Designing a nanobody against the loops of an outer membrane barrel

A site built mostly from loops poses an awkward chemical problem. Here glycines, prolines, aromatic rings and acidic side chains lay close together, and a binder had to fit an uneven surface while compensating any polar groups it took away from water. The target was an outer membrane beta-barrel protein from the Bacteroidota/Chlorobiota group.

Target sequence: MKHLRHSLLLGTLLLATMVRAQEVQLGADVVSRYIWRGTDFGESMSVQPGLSLSVGALTVGTWASYAISAPGAGANEHDLYLSLSFGAVSIGVTDYYFPAPGGPGFFDFDDNGEGAHYLEPFLQISGPETAPFTLFAGFFAHNDPDNSIYLEGQFPFVVNGVEMGLTVGVVAGESGFYNTGGVALVNLGLSASRTIQITESFGLPVFVRYILNPNPRVERSYLVFGFSL

Starting nanobody: EVQLVESGGGLVQAGGSLRLFCAASGFTSSNNNFAWLRQAPGKRREWVALIFSGGNTNYAKSVKDRFTISRDNAKNTVSLQMNSLKPEDTAIYFCAKVYGPIFPASASWGQGTQVTVSS

Folding the sequences together gives this model.
């Protein structure tokens, strides 16, 4: 009884502090094709909802990509993540789950490509508002036998009033997951975005991305259109 | 809709060979990766072989150097040549269309073809 009462009081206090200090982010992207780190997830548009809750330094969230074309035209993905932010530095873990009927169930945490979850601890460094670059490093600590390492930089800039972005992504070795035979540039992207004003109070962000995967085992380019809600 | 139909299974003695076929339809891109998976009675489904759209391949450790996956994009077929078969290769074998890393696309699973290896 005493331990239960103290646990309930602590739990109530934590919930109260989370409610008072929390920031909730939600939205969805619609993309003409889901390309992730230079990987093509199939012949479908995708709807990509996201939801996160931030309390102080802690962020927890979920993100997904759902193919909308006929079954089997594209892959689905459902991620869970958490991160801790300390100024310009964030650390965290992303849990990637790729649902498929006949695939491993959601609670299957087997390793070596057998289970449902790829767990990726990461480090991210963000620049100031005057130079808002992003540097990312992550590796698969679970379910990927190669423990594949991915490194990425994102560098925004403006050309004649158009918001642009350069993305450079590298896999740091041989990887079955990314289909690399060694260190390879896998994700070279150029983006352009702007907001289309629909009404005085509602603008629709739209974007176009040109993506090149120059990895000798892939050698593909993509042009992706999307918008954010 | 993607459809995959497996064939070529049967009964074979240990040390023998068998070739499985997968007829694939219902997709329009040449950027398709395919896999063979298998499921023995009472066991989890396991990955066997993967072929990328570019032609490079990966194999499970248990079948490497004995099995060969290949594809014919003009005929939309994928095959699995299985040599030096062992009783532990006995399973239902499934063809799958795969997007991204080595996990099957759900709607692309066929009914499977039975392979039985007698000792």
């Amino acid at each position: 009884m005493k331990h239960l009462r103290h646990s309930l009081l602590l739990g109530t206090l934590l919930l109260a502090t989370m409610v008072r200090a929390q920031e909730v982010q939600l939205g969805a992207d619609v993309v003409s094709r889901y390309i992730w780190r230079g990987t093509d997830f199939g012949e479908s548009m995708s709807v990509q909802p996201g939801l996160s809750l931030s309390v102080g330094a802690l962020t927890v969230g979920t993100w997904a990509s759902y193919a909308i074309s006929a079954p089997g035209a594209g892959a689905n993905e459902h991620d869970l993540y958490l991160s801790l932010s300390f100024g310009a530095v964030s650390i965290g873990v992303t849990d990637y789950y790729f649902p498929a009927p006949g695939g491993p169930g959601f609670f299957d945490f087997d390793d070596n490509g057998e289970g449902a979850h790829y767990l990726e601890p990461f480090l991210q460094i963000s620049g100031p508002e005057t130079a808002p670059f992003t540097l990312f490093a992550g590796f698969f600590a679970h379910n990927d036998p190669d423990n594949s390492i991915y490194l990425e930089g994102q560098f925004p800039f403006v050309v004649n009033g158009v918001e642009m972005g350069l993305t450079v992504g590298v896999v740091a070795g041989e990887s079955g997951f990314y289909n690399t035979g060694g260190v390879a540039l896998v994700n070279l992207g150029l983006s352009a975005s702007r907001t289309i004003q629909i009404t005085e109070s509602f603008g629709l962000p739209v974007f176009v991305r040109y993506i090149l995967n120059p990895n000798p085992r892939v050698e593909r380019s993509y042009l992706v259109f999307g918008f954010s809600l | 809709e993607v459809q995959l139909v497996e064939s070529g299974g049967g009964l074979v003695q240990a040390g023998g060979s068998l070739r499985l076929f997968c007829a694939a339809s219902g997709f329009t891109s040449s950027n398709n990766n395919f896999a063979w998976l298998r499921q023995a009675p009472g066991k989890r489904r396991e990955w066997v072989a993967l072929i990328f759209s570019g032609g490079n391949t990966n194999y499970a450790k248990s079948v490497k150097d004995r099995f060969t996956i290949s594809r014919d994009n003009a005929k939309n077929t994928v095959s699995l040549q299985m040599n030096s078969l062992k009783p532990e290769d006995t399973a239902i074998y499934f063809c799958a269309k795969v997007y991204g890393p080595i996990f099957p696309a759900s709607a692309s699973w066929g009914q499977g073809t039975q392979v039985t290896v007698s000792s």

All structures and binding effects were computed from modelled interfaces, not measured. Numbering ran sequentially along each chain rather than by an antibody convention. Every mutant was made from the best nanobody so far, the working design, and compared with it.

1. The first mutant changed serine 29 to valine in CDR1 and serine 106 to isoleucine in CDR3. The starting nanobody could not be placed reliably on the target, so neither serine had known partners. The pair was predicted to be binding-neutral. Placement stayed uncertain, and the starting design was retained.

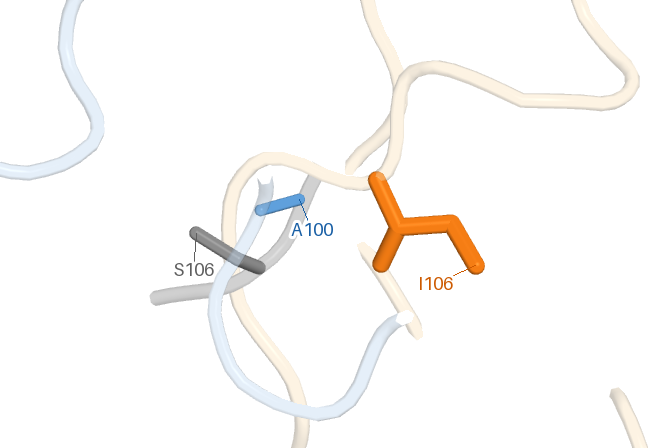
Serine 106 to isoleucine near target Ala100, with the old binder laid onto the new pose (old side chain gray, new orange, target residues blue). In every panel, a dashed line is a polar contact in that particular model; the text follows the consensus of the predictions, so the two can differ.

2. Next came serine 29 to asparagine, asparagine 56 to aspartate in CDR2, and tyrosine 99 to lysine and proline 101 to phenylalanine in CDR3, again without known starting contacts. Under these mutations, the modelled interface became weaker. No dependable pose emerged to explain why, and they were dropped.

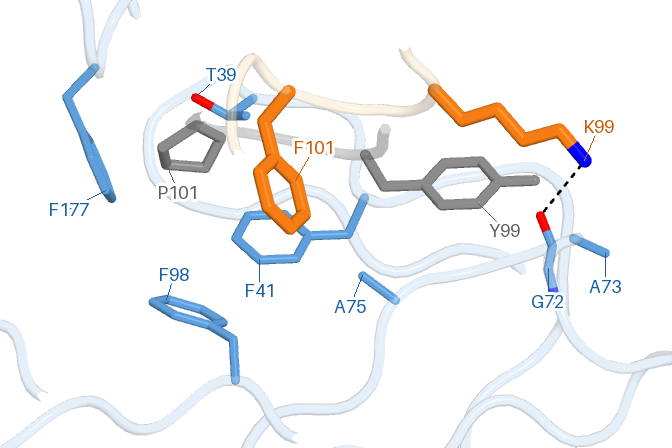
Tyrosine 99 to lysine and proline 101 to phenylalanine, with target residues including Phe41, Phe98 and Phe177.

3. On the same unplaced design, phenylalanine 52 to tyrosine in CDR2 accompanied three CDR3 mutations: proline 104 to alanine, serine 106 to isoleucine and alanine 107 to valine. This set helped predicted binding and became the working design. In the now credible pose, Tyr52 hydrogen-bonded to the backbone of target Gly176 and lay against Asn179. Val107 rested on target Gly72, their backbones hydrogen-bonded. Ile106 only grazed target Ala100 and Pro101, and Ala104 had no consistent partner. The added hydroxyl and larger valine may have helped, but neither was isolated.

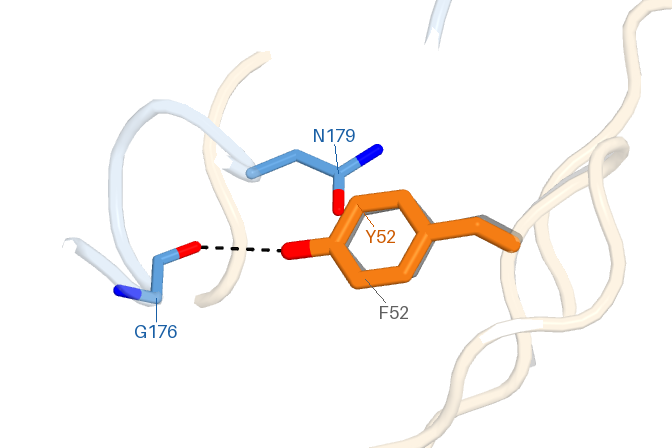
Phenylalanine 52 to tyrosine beside target Gly176 and Asn179.

4. Tyrosine 52 to threonine and valine 107 to tyrosine altered those Gly176 and Gly72 partners, while glycine 100 to arginine replaced a CDR3 residue bonded backbone to backbone with target Asp40. The combination seemed strongly unfavorable to predicted binding and was discarded. The pose became unreliable, perhaps because bulky side chains obstructed close backbone approaches or because the ring at 52 was missed.

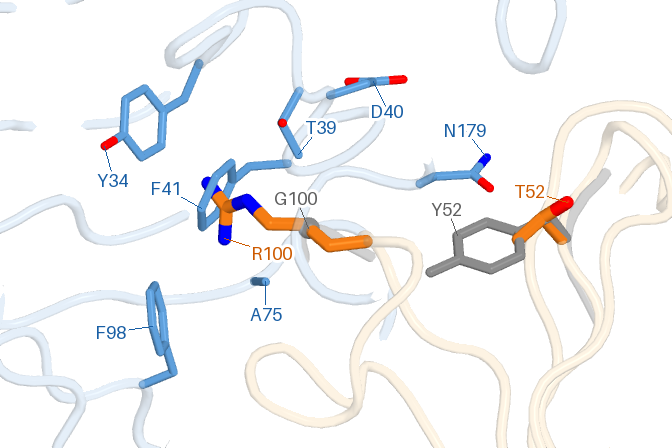
Glycine 100 to arginine and tyrosine 52 to threonine, laid onto the earlier design's pose, with target residues including Asp40, Phe41 and Asn179.

5. Tyrosine 99 to alanine removed a ring that lay against target Phe41, Gly42, Ala73 and Gly74. By the calculation, this was a gain for binding, and it was kept. Ala99 touched only Phe41, but binder Val2 now met target Gly72, Lys97 hydrogen-bonded to that glycine's backbone, and binder Pro101 reached target Trp36. The smaller side chain probably let its neighbors settle closer.

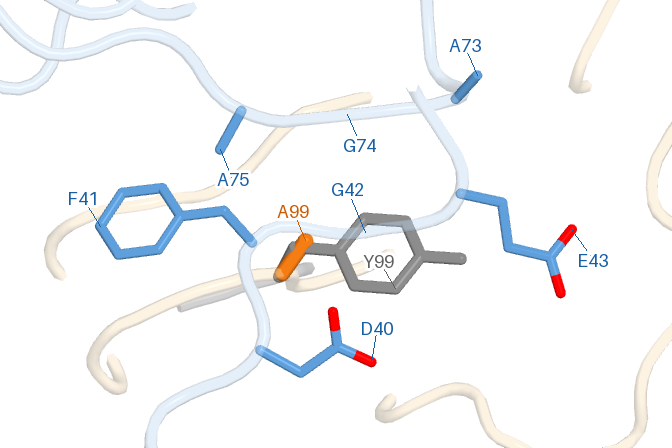
Tyrosine 99 to alanine among target residues including Phe41, Gly42, Ala73 and Gly74.

6. Tyrosine 52 to arginine replaced a ring resting on target Asn179. The mutation was a predicted loss for binding, so tyrosine stayed. Arg52 still lay against Asn179 and hydrogen-bonded to both it and the Gly176 backbone, while binder Val2 left target Gly72. The new bonds may not have repaid the cost of ordering and partly dehydrating a flexible, charged side chain.

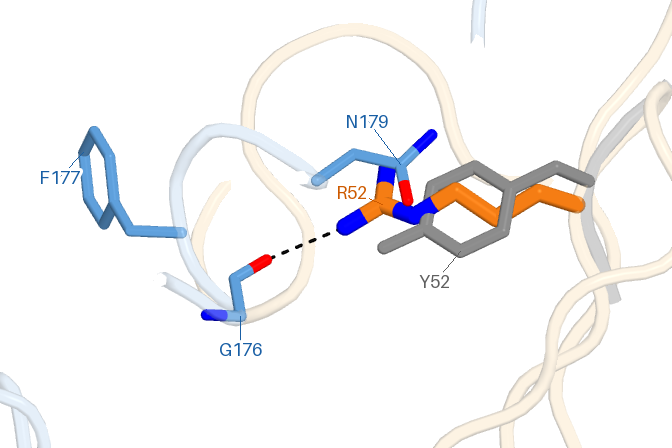
Tyrosine 52 to arginine beside target Gly176, Phe177 and Asn179.

7. Phenylalanine 103 to isoleucine changed a CDR3 residue that just brushed target Tyr118. The modelled interface became neither stronger nor weaker, and the working design stood. Ile103 skimmed target Gly113, and binder Ile102 lost its backbone hydrogen bond to target Phe177. Apparently the ring contributed little here.

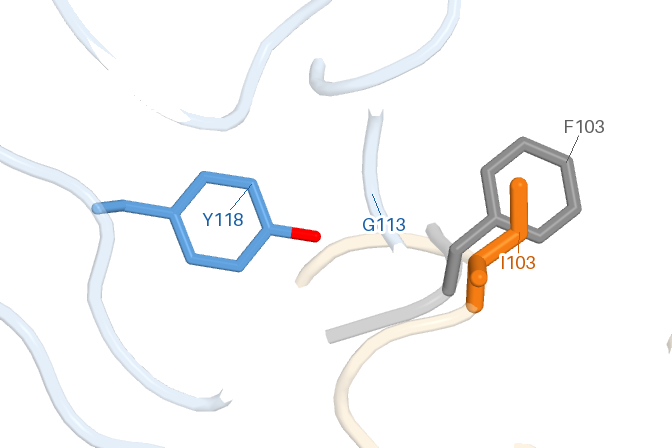
Phenylalanine 103 to isoleucine with target Gly113 and Tyr118.

8. Serine 29 to tyrosine was paired with glycine 100 to asparagine. The serine had hydrogen-bonded to target Glu43, and the glycine to the Asp40 backbone. The pair badly hurt predicted binding and was rejected. Once more a mutant lacking Gly100 could not be placed with confidence, suggesting limited room there, although Tyr29 could also have been responsible.

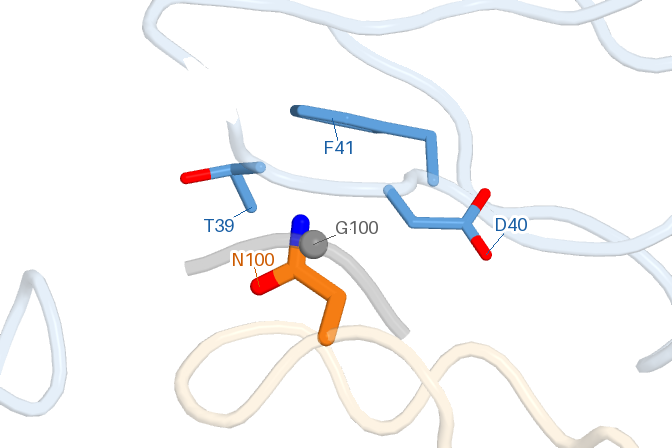
Glycine 100 to asparagine beside target Thr39, Asp40 and Phe41.

9. This mutant restored four starting residues: tyrosine 52 to phenylalanine, alanine 99 to tyrosine, alanine 104 to proline and valine 107 to alanine. On the target, Tyr52 had touched Asn179; Ala99, Phe41; Ala104, Phe98 and Tyr118; and Val107, Gly72, Gly74 and Ala75. The reversions appeared unfavorable to computed binding and were not kept. The pose shifted, and although Phe52 held Asn179 and Tyr99 spread over more surface, Pro104 lost Phe98 and Ala107 scarcely reached Gly72. Framework Arg44 also lost its bond to the target's Glu114 backbone. A poorer overall fit likely outweighed the tyrosine's contacts.

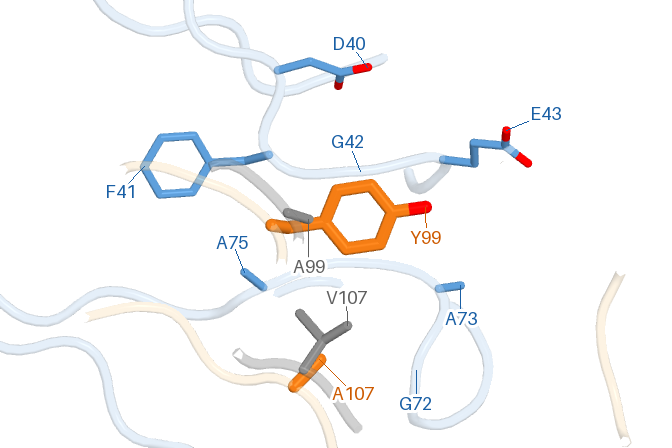
Alanine 99 to tyrosine and valine 107 to alanine, with target residues including Phe41, Gly72 and Ala75.

10. Serine 29 to valine, asparagine 56 to histidine and phenylalanine 103 to isoleucine came together. Ser29 had bonded to target Glu43, Asn56 had bonded to target Asn179 and leaned on Arg217, and Phe103 had grazed target Tyr118. As modelled, the trio was a gain for binding and was carried forward. Val29 had no stable partner, and His56 kept only Arg217. Ile103 made a backbone hydrogen bond to Tyr118 and took over target Gly176 and Phe177 from binder Ile102, while Arg44 gained a salt bridge to target Glu114. Since Ile103 alone had been neutral, the benefit presumably required at least one companion mutation.

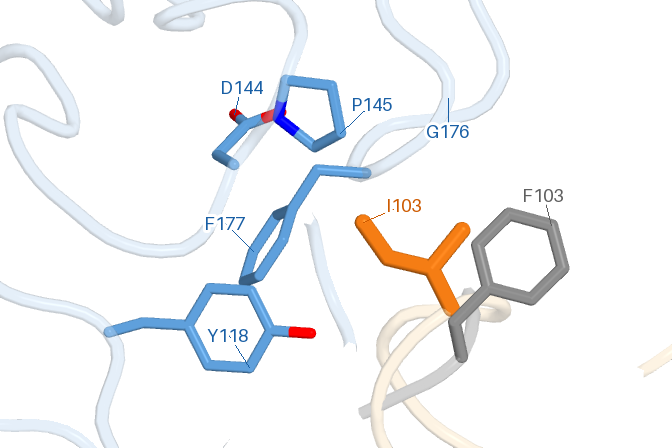
Phenylalanine 103 to isoleucine, with target residues including Tyr118, Gly176 and Phe177.

11. Histidine 56 to asparagine and valine 107 to threonine changed the residues lying on target Arg217 and on Gly72, Gly74 and Ala75, respectively. The pair was a loss for predicted binding and was set aside. Those contacts survived, and Asn56 and Thr107 added hydrogen bonds to target Asn179 and the Gly72 backbone. The contacts therefore did not explain the loss, though burying a hydroxyl may have been costly.

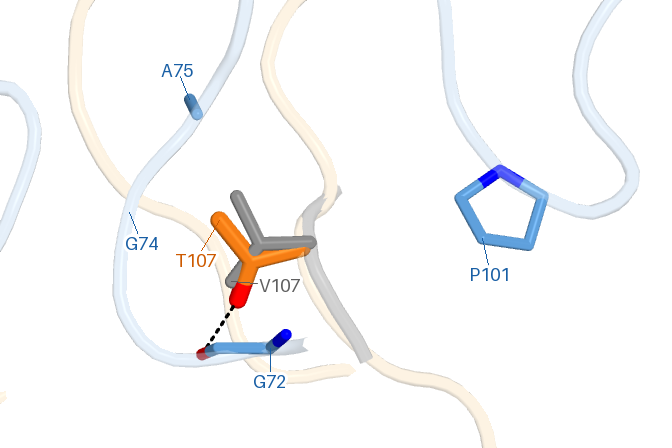
Valine 107 to threonine with target Gly72, Gly74, Ala75 and Pro101.

12. Phenylalanine 27 to lysine in CDR1 and serine 53 to aspartate in CDR2 joined alanine 99 to methionine and glycine 100 to methionine. Phe27 had lacked a regular partner, Ser53 had brushed target Arg220, and Ala99 and Gly100 had engaged target Phe41 and Asp40. The computed interface became weaker, and none was kept. Lys27 and Asp53 formed salt bridges with target Glu43 and Arg220, and both methionines met Phe41 and nearby residues. However, the Asp40 backbone bond and Arg44's bridge to Glu114 disappeared, and binder Pro101 lost target Phe41 and Phe98. The methionines may have crowded out the proline.

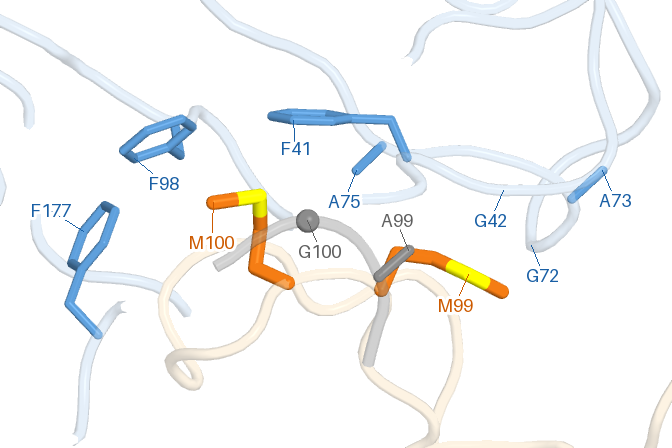
Alanine 99 to methionine and glycine 100 to methionine, with target residues including Phe41, Phe98 and Phe177.

13. Asparagine 31 to histidine in CDR1 came with proline 101 to tryptophan, valine 107 to methionine and serine 108 to histidine in CDR3. Pro101 had nestled among target Thr39, Phe41, Phe98 and Phe177, and Val107 against Gly72, Gly74 and Ala75. Asn31 and Ser108 had only skimmed target Glu43 and Gly72. The set hurt predicted binding and was dropped. Met107 kept valine's partners, His108 rested on Gly72, and His31 found no lasting contact. Trp101 lay on target Pro145, Gly176 and Phe177 in a shifted pose lacking Gly100's bond to Asp40 and Arg44's links to Glu114. The indole was possibly too large for proline's niche.

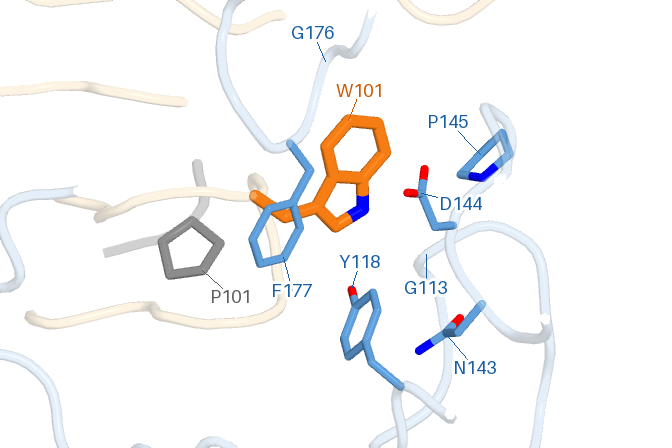
Proline 101 to tryptophan, with target residues including Pro145, Gly176 and Phe177.

14. Asparagine 32 to serine changed a CDR1 residue without a steady partner, and isoleucine 102 to tryptophan a CDR3 residue that scarcely reached target Phe177. The pair seemed strongly favorable to predicted binding and entered the working design. Trp102 spread across target Asn112, Gly113, Tyr118, Pro145, Gly176 and Phe177. Binder Trp47 and Tyr52 gained hydrogen bonds to target Glu114 and Gly176, and Ala99 moved from target Phe41 to Gly74, although the Glu114 salt bridge and Asp40 backbone bond were lost. With Ser32 still unengaged, the broad indole was the likelier cause, but it was not tested alone.

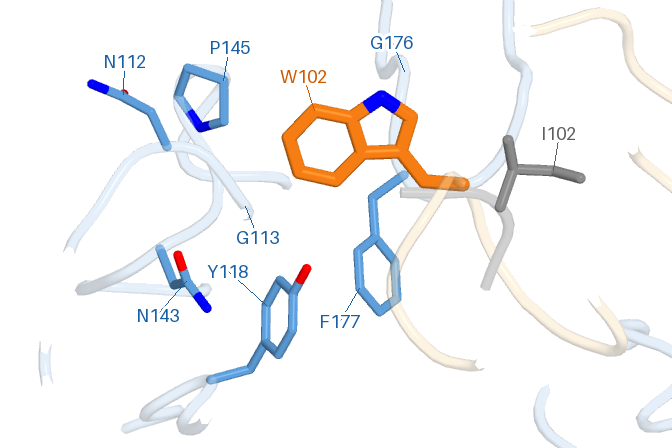
Isoleucine 102 to tryptophan, with target residues including Asn112, Tyr118, Pro145 and Phe177.

15. Alanine 99 to glycine and proline 101 to glycine removed side chains touching target Gly74 and target Thr39, Phe41 and Phe177, respectively. On the model's evidence, this was a loss for binding, and it was not adopted. Both glycines made only glancing contacts, and Trp102 lost target Tyr118. Gains elsewhere, including a hydrogen bond from His56 to target Arg217, probably failed to offset thinner packing and a floppier loop.

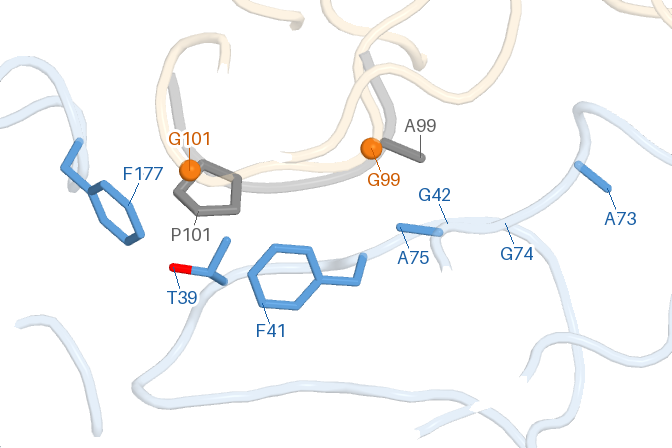
Alanine 99 to glycine and proline 101 to glycine, with target residues including Thr39, Phe41, Gly74 and Phe177.

The best design overall was mutant 14, which had a confidently modelled interface and was predicted to bind far better than the start.

Final sequence: EVQLVESGGGLVQAGGSLRLFCAASGFTVSNSNFAWLRQAPGKRREWVALIYSGGHTNYAKSVKDRFTISRDNAKNTVSLQMNSLKPEDTAIYFCAKVAGPWIAAIVSWGQGTQVTVSS

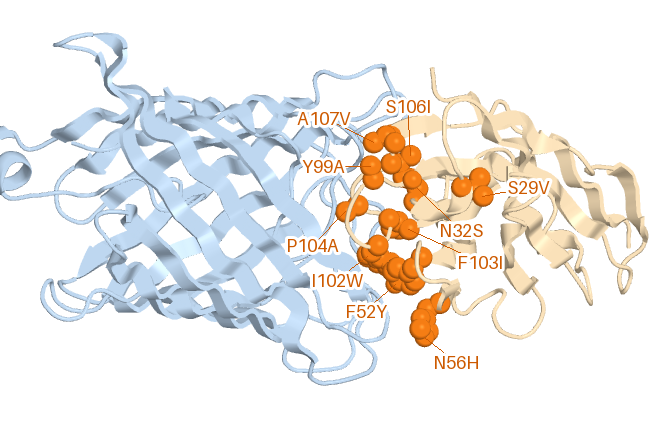
The final complex, with the target pale blue, the binder pale orange and side chains that differ from the start as orange spheres.

The predictions favored a largely nonpolar CDR3 with closely matched side-chain sizes. A broad aromatic at 102 covered the target surface around Tyr118, Pro145 and Phe177, and compact Pro101 fitted against target Phe41 and Phe177. Ala104 and Ala105 lay on target Phe98, and Val107 on Gly72 and Ala75. Position 99 did best with alanine, and every mutant that replaced Gly100 fared worse, though always alongside other mutations.

Around this core, the models favored Tyr52 by target Gly176 and Asn179, and His56 against Arg217. Binder Lys97, Arg45 and Trp109 hydrogen-bonded to target backbone, and Arg44 paired with target Asp108 and Asp110. The predictions argued against bulk at 99 to 101, stripping that stretch to glycines, and arginine at 52. Extra hydrogen bonds or salt bridges were not enough to improve predicted binding, which appeared to depend more on how the whole loop fitted.